Tuning a minibinder against a Bacillus tail protein

The target is a tail protein from the Bacillus cereus group, or possibly one domain of it. Its binding site consists of two beta strands with backbone available for pairing, plus the neighbouring loops. Every structure and binding effect described here is a computational prediction, not a measurement.

Target sequence: MTNNGDIDSPVYITIHGPCTNPVITNLTTMNSIKIEREVPAGWRLEIDTAYGHNTVVLVKDDGSRINAYNWIAPGVRLNEFRLQRGLNVIDYNADIGKESTTIVMRYRERFTGI

Starting minibinder, 83 residues: EEIEIEAPFNGDPEAAVEAHAEKYPDKVSENASIDLLGLSEEILEELKESDESVVFRSRTDSGNEFSIAFDSDGNLIFASLQQ

The two are predicted to dock like this:
């Protein structure tokens, strides 16, 4: 039996630098993750929006990890950024790095079965 | 099952498709396409009908719209650049 109570899905997001002040918006739900910092080339920001997690971790090029939760702009609530059923349009913008960033998303597949 | 999708925002849909196919050779739709005229209304309607699709979108520095889309299984289905 699949978990049919899930109408949306939390996401694990990785933003690979270089970029400055990246903003990821789900235009379908109108929720955003706004970061007020620079992610250098070779570094990455790992964001977990699952309930009970709500983490932002900067991973440097040497693999060391730093809590970067305070990089989130005031007013952003990570656990509200989710994928809903149907089409999701995810917008990416940044002050620097609009054409140099890779974004990876991982999420659970939702079943439409019984 | 977890789905992983990767969007390289490089402003070059052909390069993005080639990079994806190299890294995820089993995650490219048989009918994957490149549309240098942008996200057409036909493609958008097909995505709405597919349910659970993800479209990444960004503006390049020159103001063009770059898009890359994945179906519900995480297969790349198109990439585009619209002036």
């Amino acid at each position: 039996m699949t978990n049919n109570g899930d109408i949306d899905s939390p996401v694990y997001i990785t933003i690979h630098g270089p970029c400055t002040n990246p903003v990821i918006t789900n235009l379908t739900t109108m929720n955003s993750i706004k970061i007020e910092r620079e992610v250098p080339a070779g570094w990455r920001l790992e964001i977990d929006t699952a309930y009970g997690h709500n983490t932002v971790v900067l991973v440097k090029d040497d693999g060391s990890r730093i809590n970067a939760y305070n990089w989130i702009a005031p007013g952003v609530r990570l656990n509200e950024f989710r994928l809903q059923r149907g089409l999701n349009v995810i917008d990416y913008n940044a002050d620097i790095g609009k054409e140099s960033t890779t974004i990876v998303m991982r999420y659970r597949e939702r079943f439409t079965g019984i | 099952e977890e789905i992983e999708i990767e969007a390289p925002f490089n402003g070059d849909p052909e390069a993005a498709v080639e990079a994806h196919a190299e890294k995820y050779p089993d995650k490219v739709s048989e009918n994957a396409s490149i549309d240098l005229l942008g996200l057409s209304e036909e493609i958008l309607e097909e995505l709405k009908e597919s349910d659970e699709s993800v479209v990444f979108r960004s503006r390049t520095d020159s103001g063009n719209e770059f898009s890359i889309a994945f179906d519900s299984d995480g297969n790349l289905i198109f990439a585009s650049l619209q002036q």

The binder's first strand pairs with target I103, M105 and Y107, and its third strand with target N88, I90 and Y92. Its second helix rests against target L87. All mutations are in the binder, and each mutant is compared with its parent, the best design so far.

Will the target be bound less tightly after E2L+S58E+D61M?

Result: Yes, far less tightly, by prediction. Leucine cannot keep the first strand's salt bridge to target R106, glutamate puts a charge beside target Y92, and methionine replaces a loop aspartate near target E99. No reliable bound structure emerges, so the cause stays uncertain.

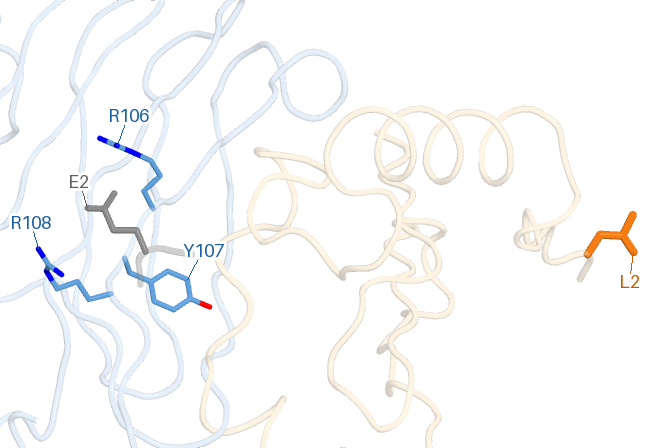
E2L overlaid on the parent's pose near target R106, Y107 and R108, with the old side chain gray, the new one orange and target residues blue. Each close-up shows one of several predicted models, with close polar atoms joined by dashes; some don't hold up in repeat predictions, and the text doesn't count them.

True or false: I3K+E4R+S58F binds less tightly than the parent.

Result: True, predicted binding is weaker. Both new positive residues keep their first-strand contacts, and F58 reaches target I103 as well as Y92. However, binder E1 and F9 lose backbone hydrogen bonds to target E109 and S100, suggesting that the pairing frays at both ends.

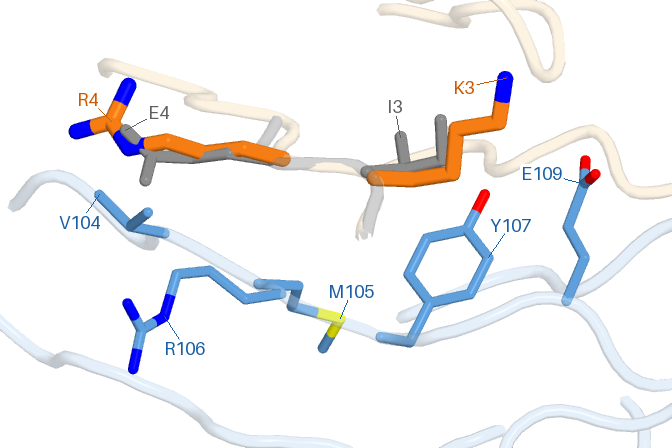
I3K and E4R beside target V104, R106, Y107 and E109.

Does E1R+I5F+R57W bring about stronger binding?

Result: No, computed binding weakens greatly. Binder position 1 lets go of target E109, position 5 leaves target M105 and Y107, and position 57 loses its pairing with target I90 and Y92. The binder shifts, perhaps because the bulky rings fit poorly along the paired strands.

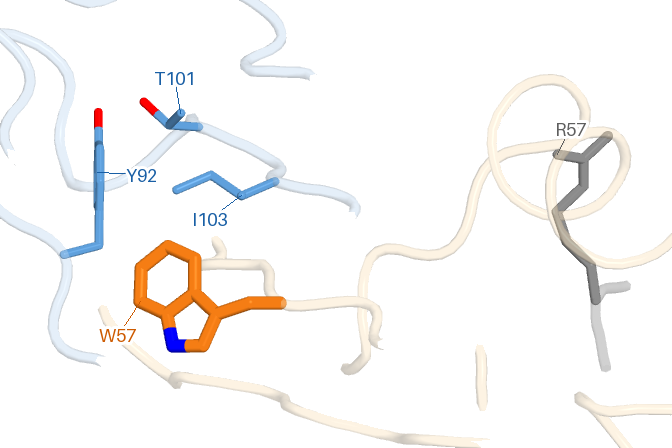
R57W near target Y92, T101 and I103, with the parent overlaid on the new pose.

How does binding shift, if at all, with R59Q+D61W+D73Y?

Result: It hardly shifts in the prediction. The backbone of Q59 bonds to target K98, and W61 lies against target K98 and E99. Removing the aspartates near target E99 and E109 should ease repulsion, but binder F9 loses contact with target T101, and there is no net gain.

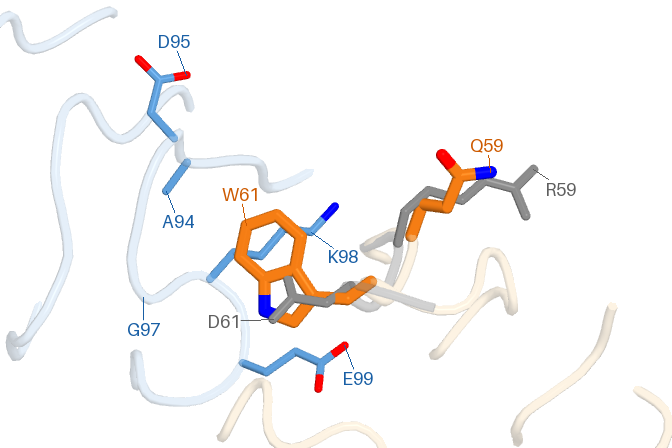
D61W and R59Q beside target G97, K98 and E99.

If I3D+D51H+E52K were made, would it lose grip on the target?

Result: No, its expected grip stays about the same. H51 takes over position 52's contacts with target G86 and R110, while K52 forms a salt bridge with target D6 and meets target L83, Q84 and Y107. These gains may be offset by D3 placing a negative charge beside target E109.

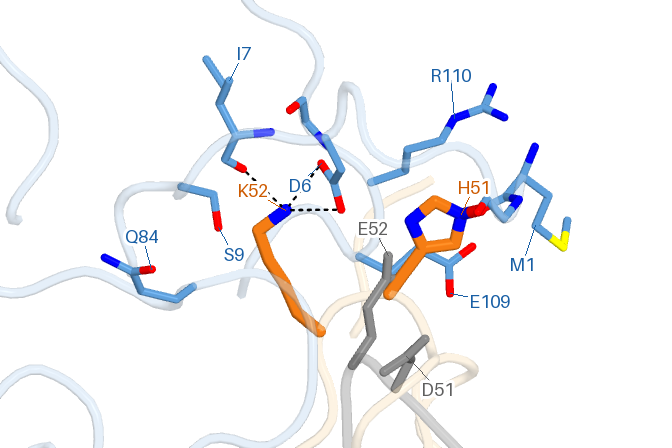
E52K and D51H among target residues including D6, I7, Q84 and R110.

Will the target be held less tightly after E2D+E6D+A7E?

Result: Yes, the modelled hold is weaker. The shorter aspartates give up position 2's salt bridge to target R106 and most of position 6's contact with target T102 and V104, although binder E4 picks up the bridge. E7 stays paired with target I103, but nearby binder F9 loses its backbone bonds and its contact with target Y92.

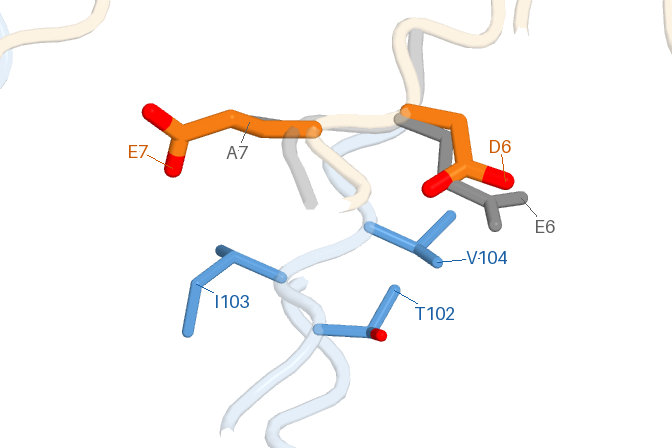
E6D and A7E opposite target T102, I103 and V104.

True or false: E2R+D51N+R57Y binds less tightly than the parent.

Result: True, and the predicted loss is large. Reversing the charge at position 2 removes the salt bridge to target R106. Y57 keeps its backbone pairing but leaves target V89, while N51, like the aspartate before it, only grazes target G86. The binder also shifts in the site.

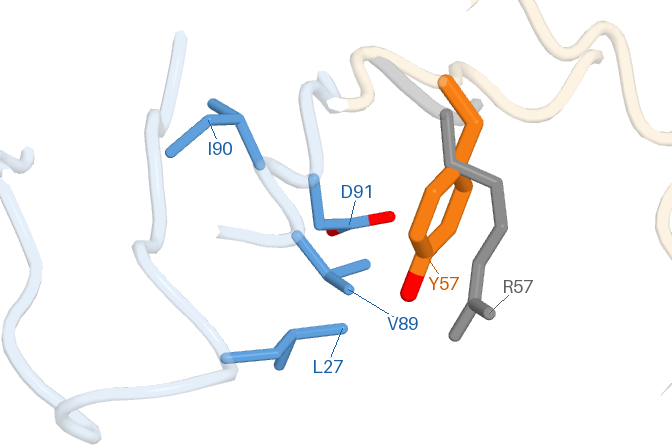
R57Y near target L27, V89, I90 and D91.

Does E2P+V55A+F56Q strengthen binding?

Result: No, predicted binding falls sharply, with no dependable placement of the binder. Proline cannot bridge to target R106, alanine favors strands less than valine does, and glutamine replaces the ring that lay against target I90 and M105. Any of these could contribute.

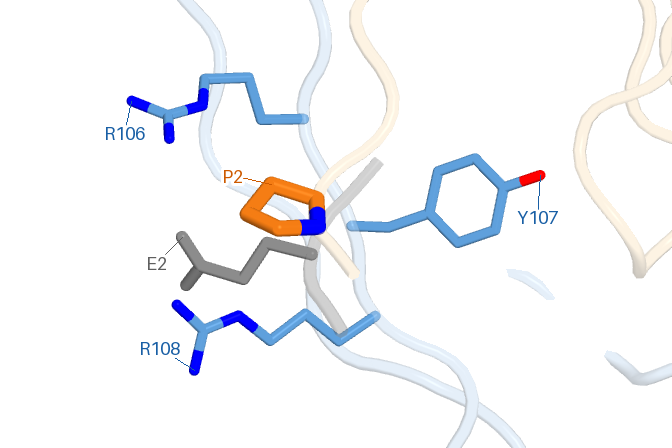
E2P beside target R106, Y107 and R108.

What happens to binding with L44I+E52L+R59S?

Result: Computed binding improves, and this mutant becomes the parent. E52 touched target G86 and R110, whereas L52 settles against target L83, Q84 and Y107, a largely hydrophobic patch that plausibly suits leucine. S59 gains a backbone hydrogen bond to target K98, and binder S58 bonds to the backbone of target Y92. Position 44 still only brushes target L87. No single mutation can be given the credit.

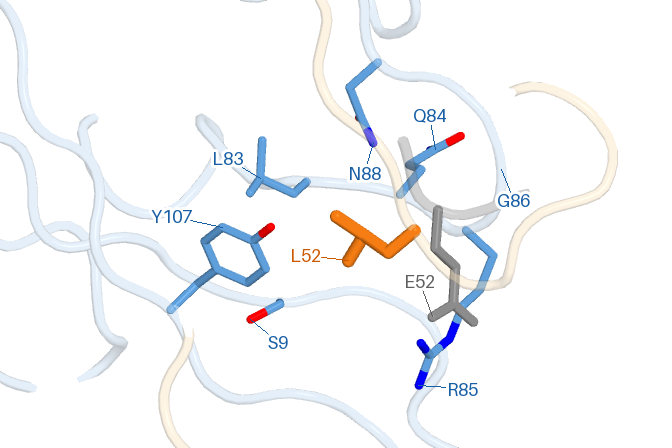
E52L among target residues including L83, Q84, G86 and Y107.

Would E2V+E6R+F56P lose grip on the target?

Result: Yes, its predicted grip loosens greatly, and no trustworthy complex appears. The parent's side chains here touch target R106, T102, V104, I90 and M105. Proline is a natural suspect, since it removes the ring at 56 and tends to break strands.

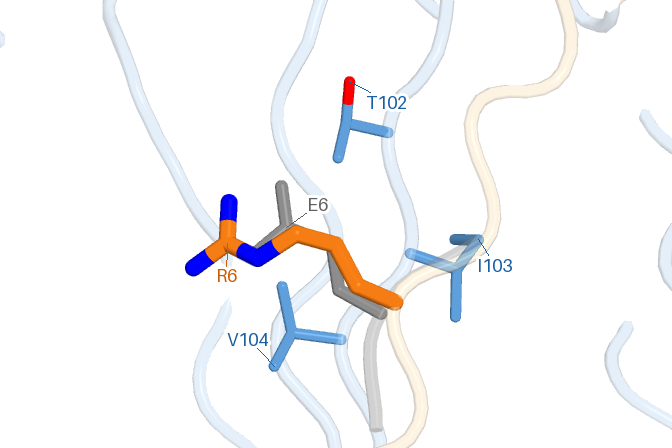
E6R opposite target T102, I103 and V104.

Will the target be bound less tightly after E1S+I5V+V55L?

Result: No, it is predicted to be bound more tightly, and all three mutations carry forward into a new parent. Serine removes a negative charge beside target E109 and adds a hydrogen bond to it. V5 stays on target M105 but no longer reaches Y107. L55 keeps its backbone pairing while its side chain moves from target L87 to V89, and binder R57 gains contact with target D91. A better fit along both strands may explain the gain.

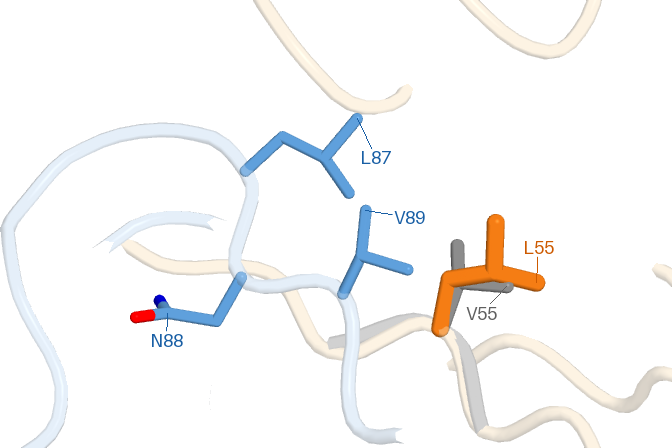
V55L beside target L87, N88 and V89.

True or false: I3L+N10S+D51S binds less tightly than the parent.

Result: False; modelled binding is roughly equal. L3 meets target Y107 and E109 as isoleucine did, and position 10 remains peripheral. S51 gives up a salt bridge to target R85, and binder E2 loses its own to target R106. New contacts from binder E4 and V5 may compensate.

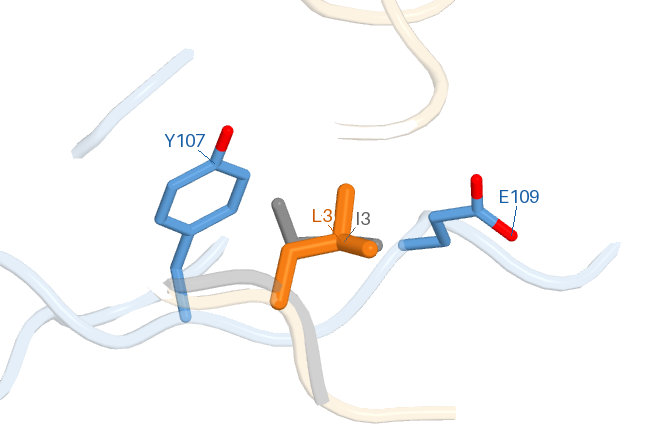
I3L against target Y107 and E109.

Does L55M+S62R+D71M bring about stronger binding?

Result: No, computed binding is much weaker, and the binder's position becomes uncertain. Flexible methionine replaces the leucine on target V89, while positions 62 and 71 had scarcely any target contact. Those contacts do not explain so large a drop.

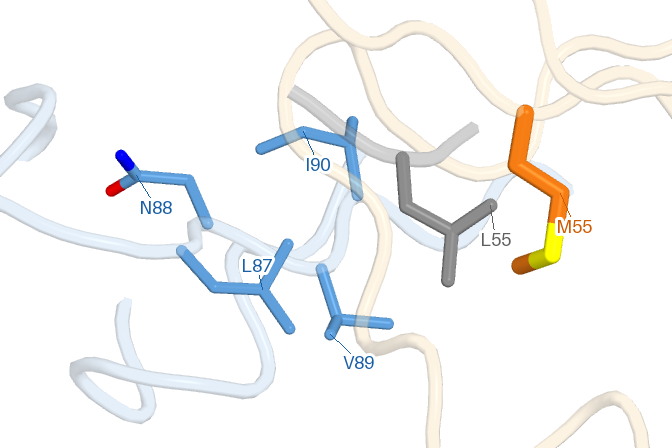
L55M overlaid on the parent's pose near target L87, N88, V89 and I90.

How does binding shift, if at all, with S59K+D61E+S62Q?

Result: Predicted binding stays about level. Positions 59 and 61 keep their hydrogen bonds to target K98 and E99, and position 62 stays marginal. Those bonds use the binder's backbone, which may be why the side chains can vary.

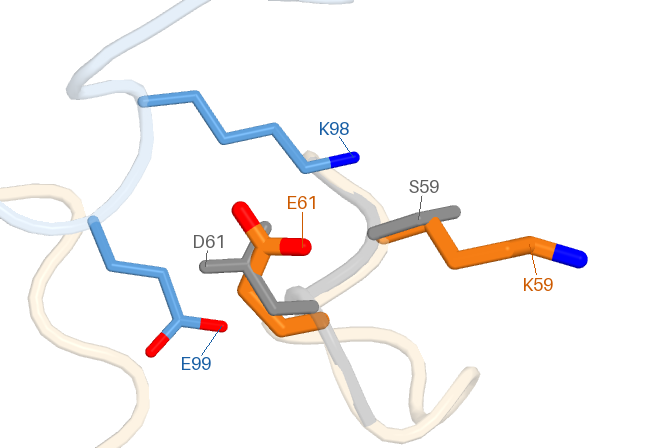
D61E and S59K beside target K98 and E99.

If A7Q+L55V+D61S were made, would it lose grip?

Result: Yes, its grip is expected to loosen. Q7 stays paired with target I103, and S61 adds a hydrogen bond to target E99. Valine at 55 returns from target V89 to L87, and binder R57 stops resting against target D91. This reversal hints that leucine suits position 55, without isolating its effect.

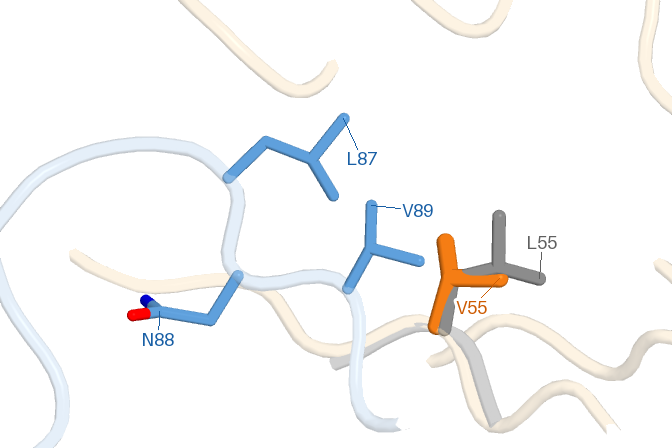
L55V beside target L87, N88 and V89.

Will the target be held less tightly after P8S+L47I+R57Y?

Result: Yes, far less tightly in the prediction, which finds no convincing bound arrangement. Tyrosine cannot reproduce arginine's salt bridge with target D91. I47 also reshapes a helix side chain that met target L87, while S8 may make the first strand's end more flexible.

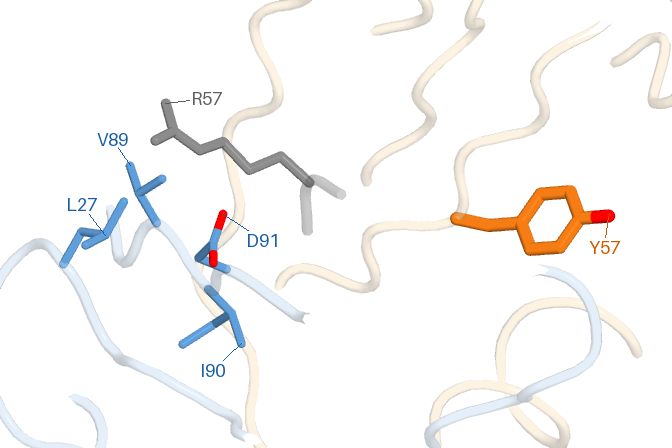
R57Y overlaid on the parent's pose near target L27, V89, I90 and D91.

True or false: V5K+P8K+S50T binds less tightly than the parent.

Result: True, by a wide predicted margin. K5 keeps its backbone pairing but trades side-chain contact with target M105 for contact and a hydrogen bond with Y107. Positions 8 and 50 stay peripheral. Placing a charge in hydrophobic surroundings may be costly, though the contacts themselves change little.

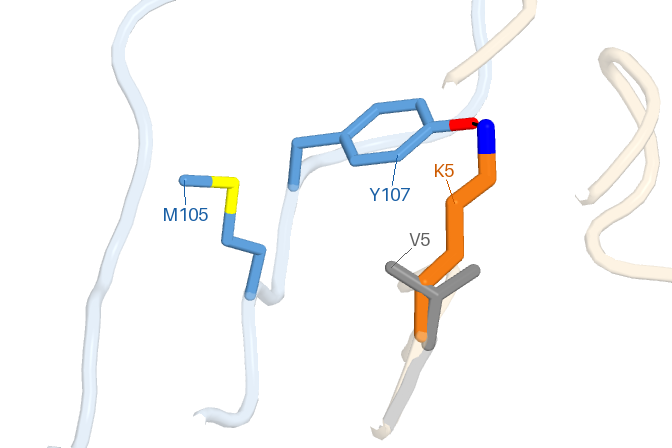
V5K beside target M105 and Y107.

Does F9Y+L47A+S62Y strengthen binding?

Result: No, modelled binding weakens greatly. Y9 adds contacts with target S100 and T101, and Y62 remains marginal, but A47 no longer reaches target L87. Binder D51 also loses its bonds to target R85 and G86, so the helix contact may help secure that loop.

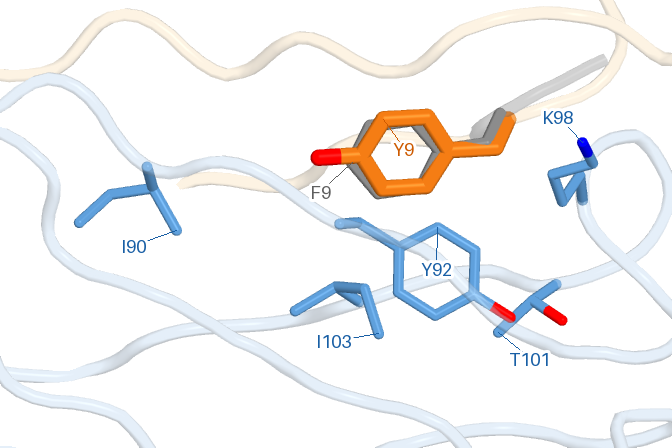
F9Y among target I90, Y92, K98, T101 and I103.

The best design overall combines L44I+E52L+R59S with E1S+I5V+V55L. It is predicted to bind more tightly than the starting design, with a confidently modelled interface.

Final sequence: SEIEVEAPFNGDPEAAVEAHAEKYPDKVSENASIDLLGLSEEIIEELKESDLSVLFRSSTDSGNEFSIAFDSDGNLIFASLQQ

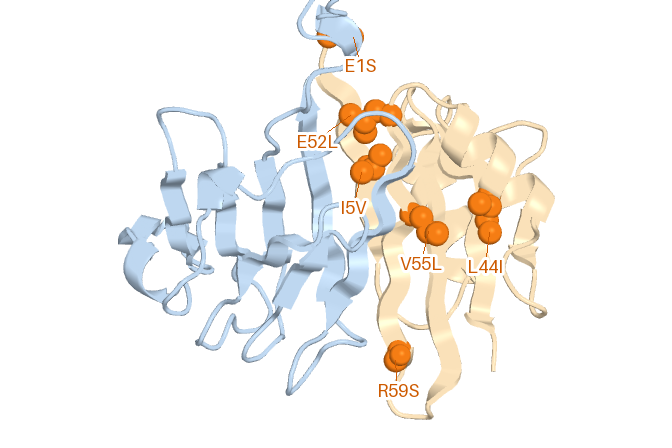
The final complex, with the target pale blue, the binder pale orange and side chains that differ from the start as orange spheres.

The predictions favor a binder that pairs along both target strands, through positions 3, 5 and 7 on one side and 53, 55 and 57 on the other. Because mutations come in groups, side-chain preferences are inferences. The favored hydrophobic set puts V5 on target M105, F9 on target Y92 and I103, L47 on target L87, L52 on target L83 and Y107, L55 on target V89, and F56 on target I90 and M105.

Around these, the predictions favor serine at 1 beside target E109 and arginine at 57 beside target D91. Glutamate at 2 looks worth keeping, since every mutant replacing it fares worse, although its salt bridge can be lost without a net cost. Positions 3, 59 and 61 can tolerate varied side chains. The changes to avoid are those that accompany predicted losses: aromatic rings at 57, glutamine or proline at 56, lysine or phenylalanine at 5, long polar side chains at 7, and giving up leucine at 47 or 55.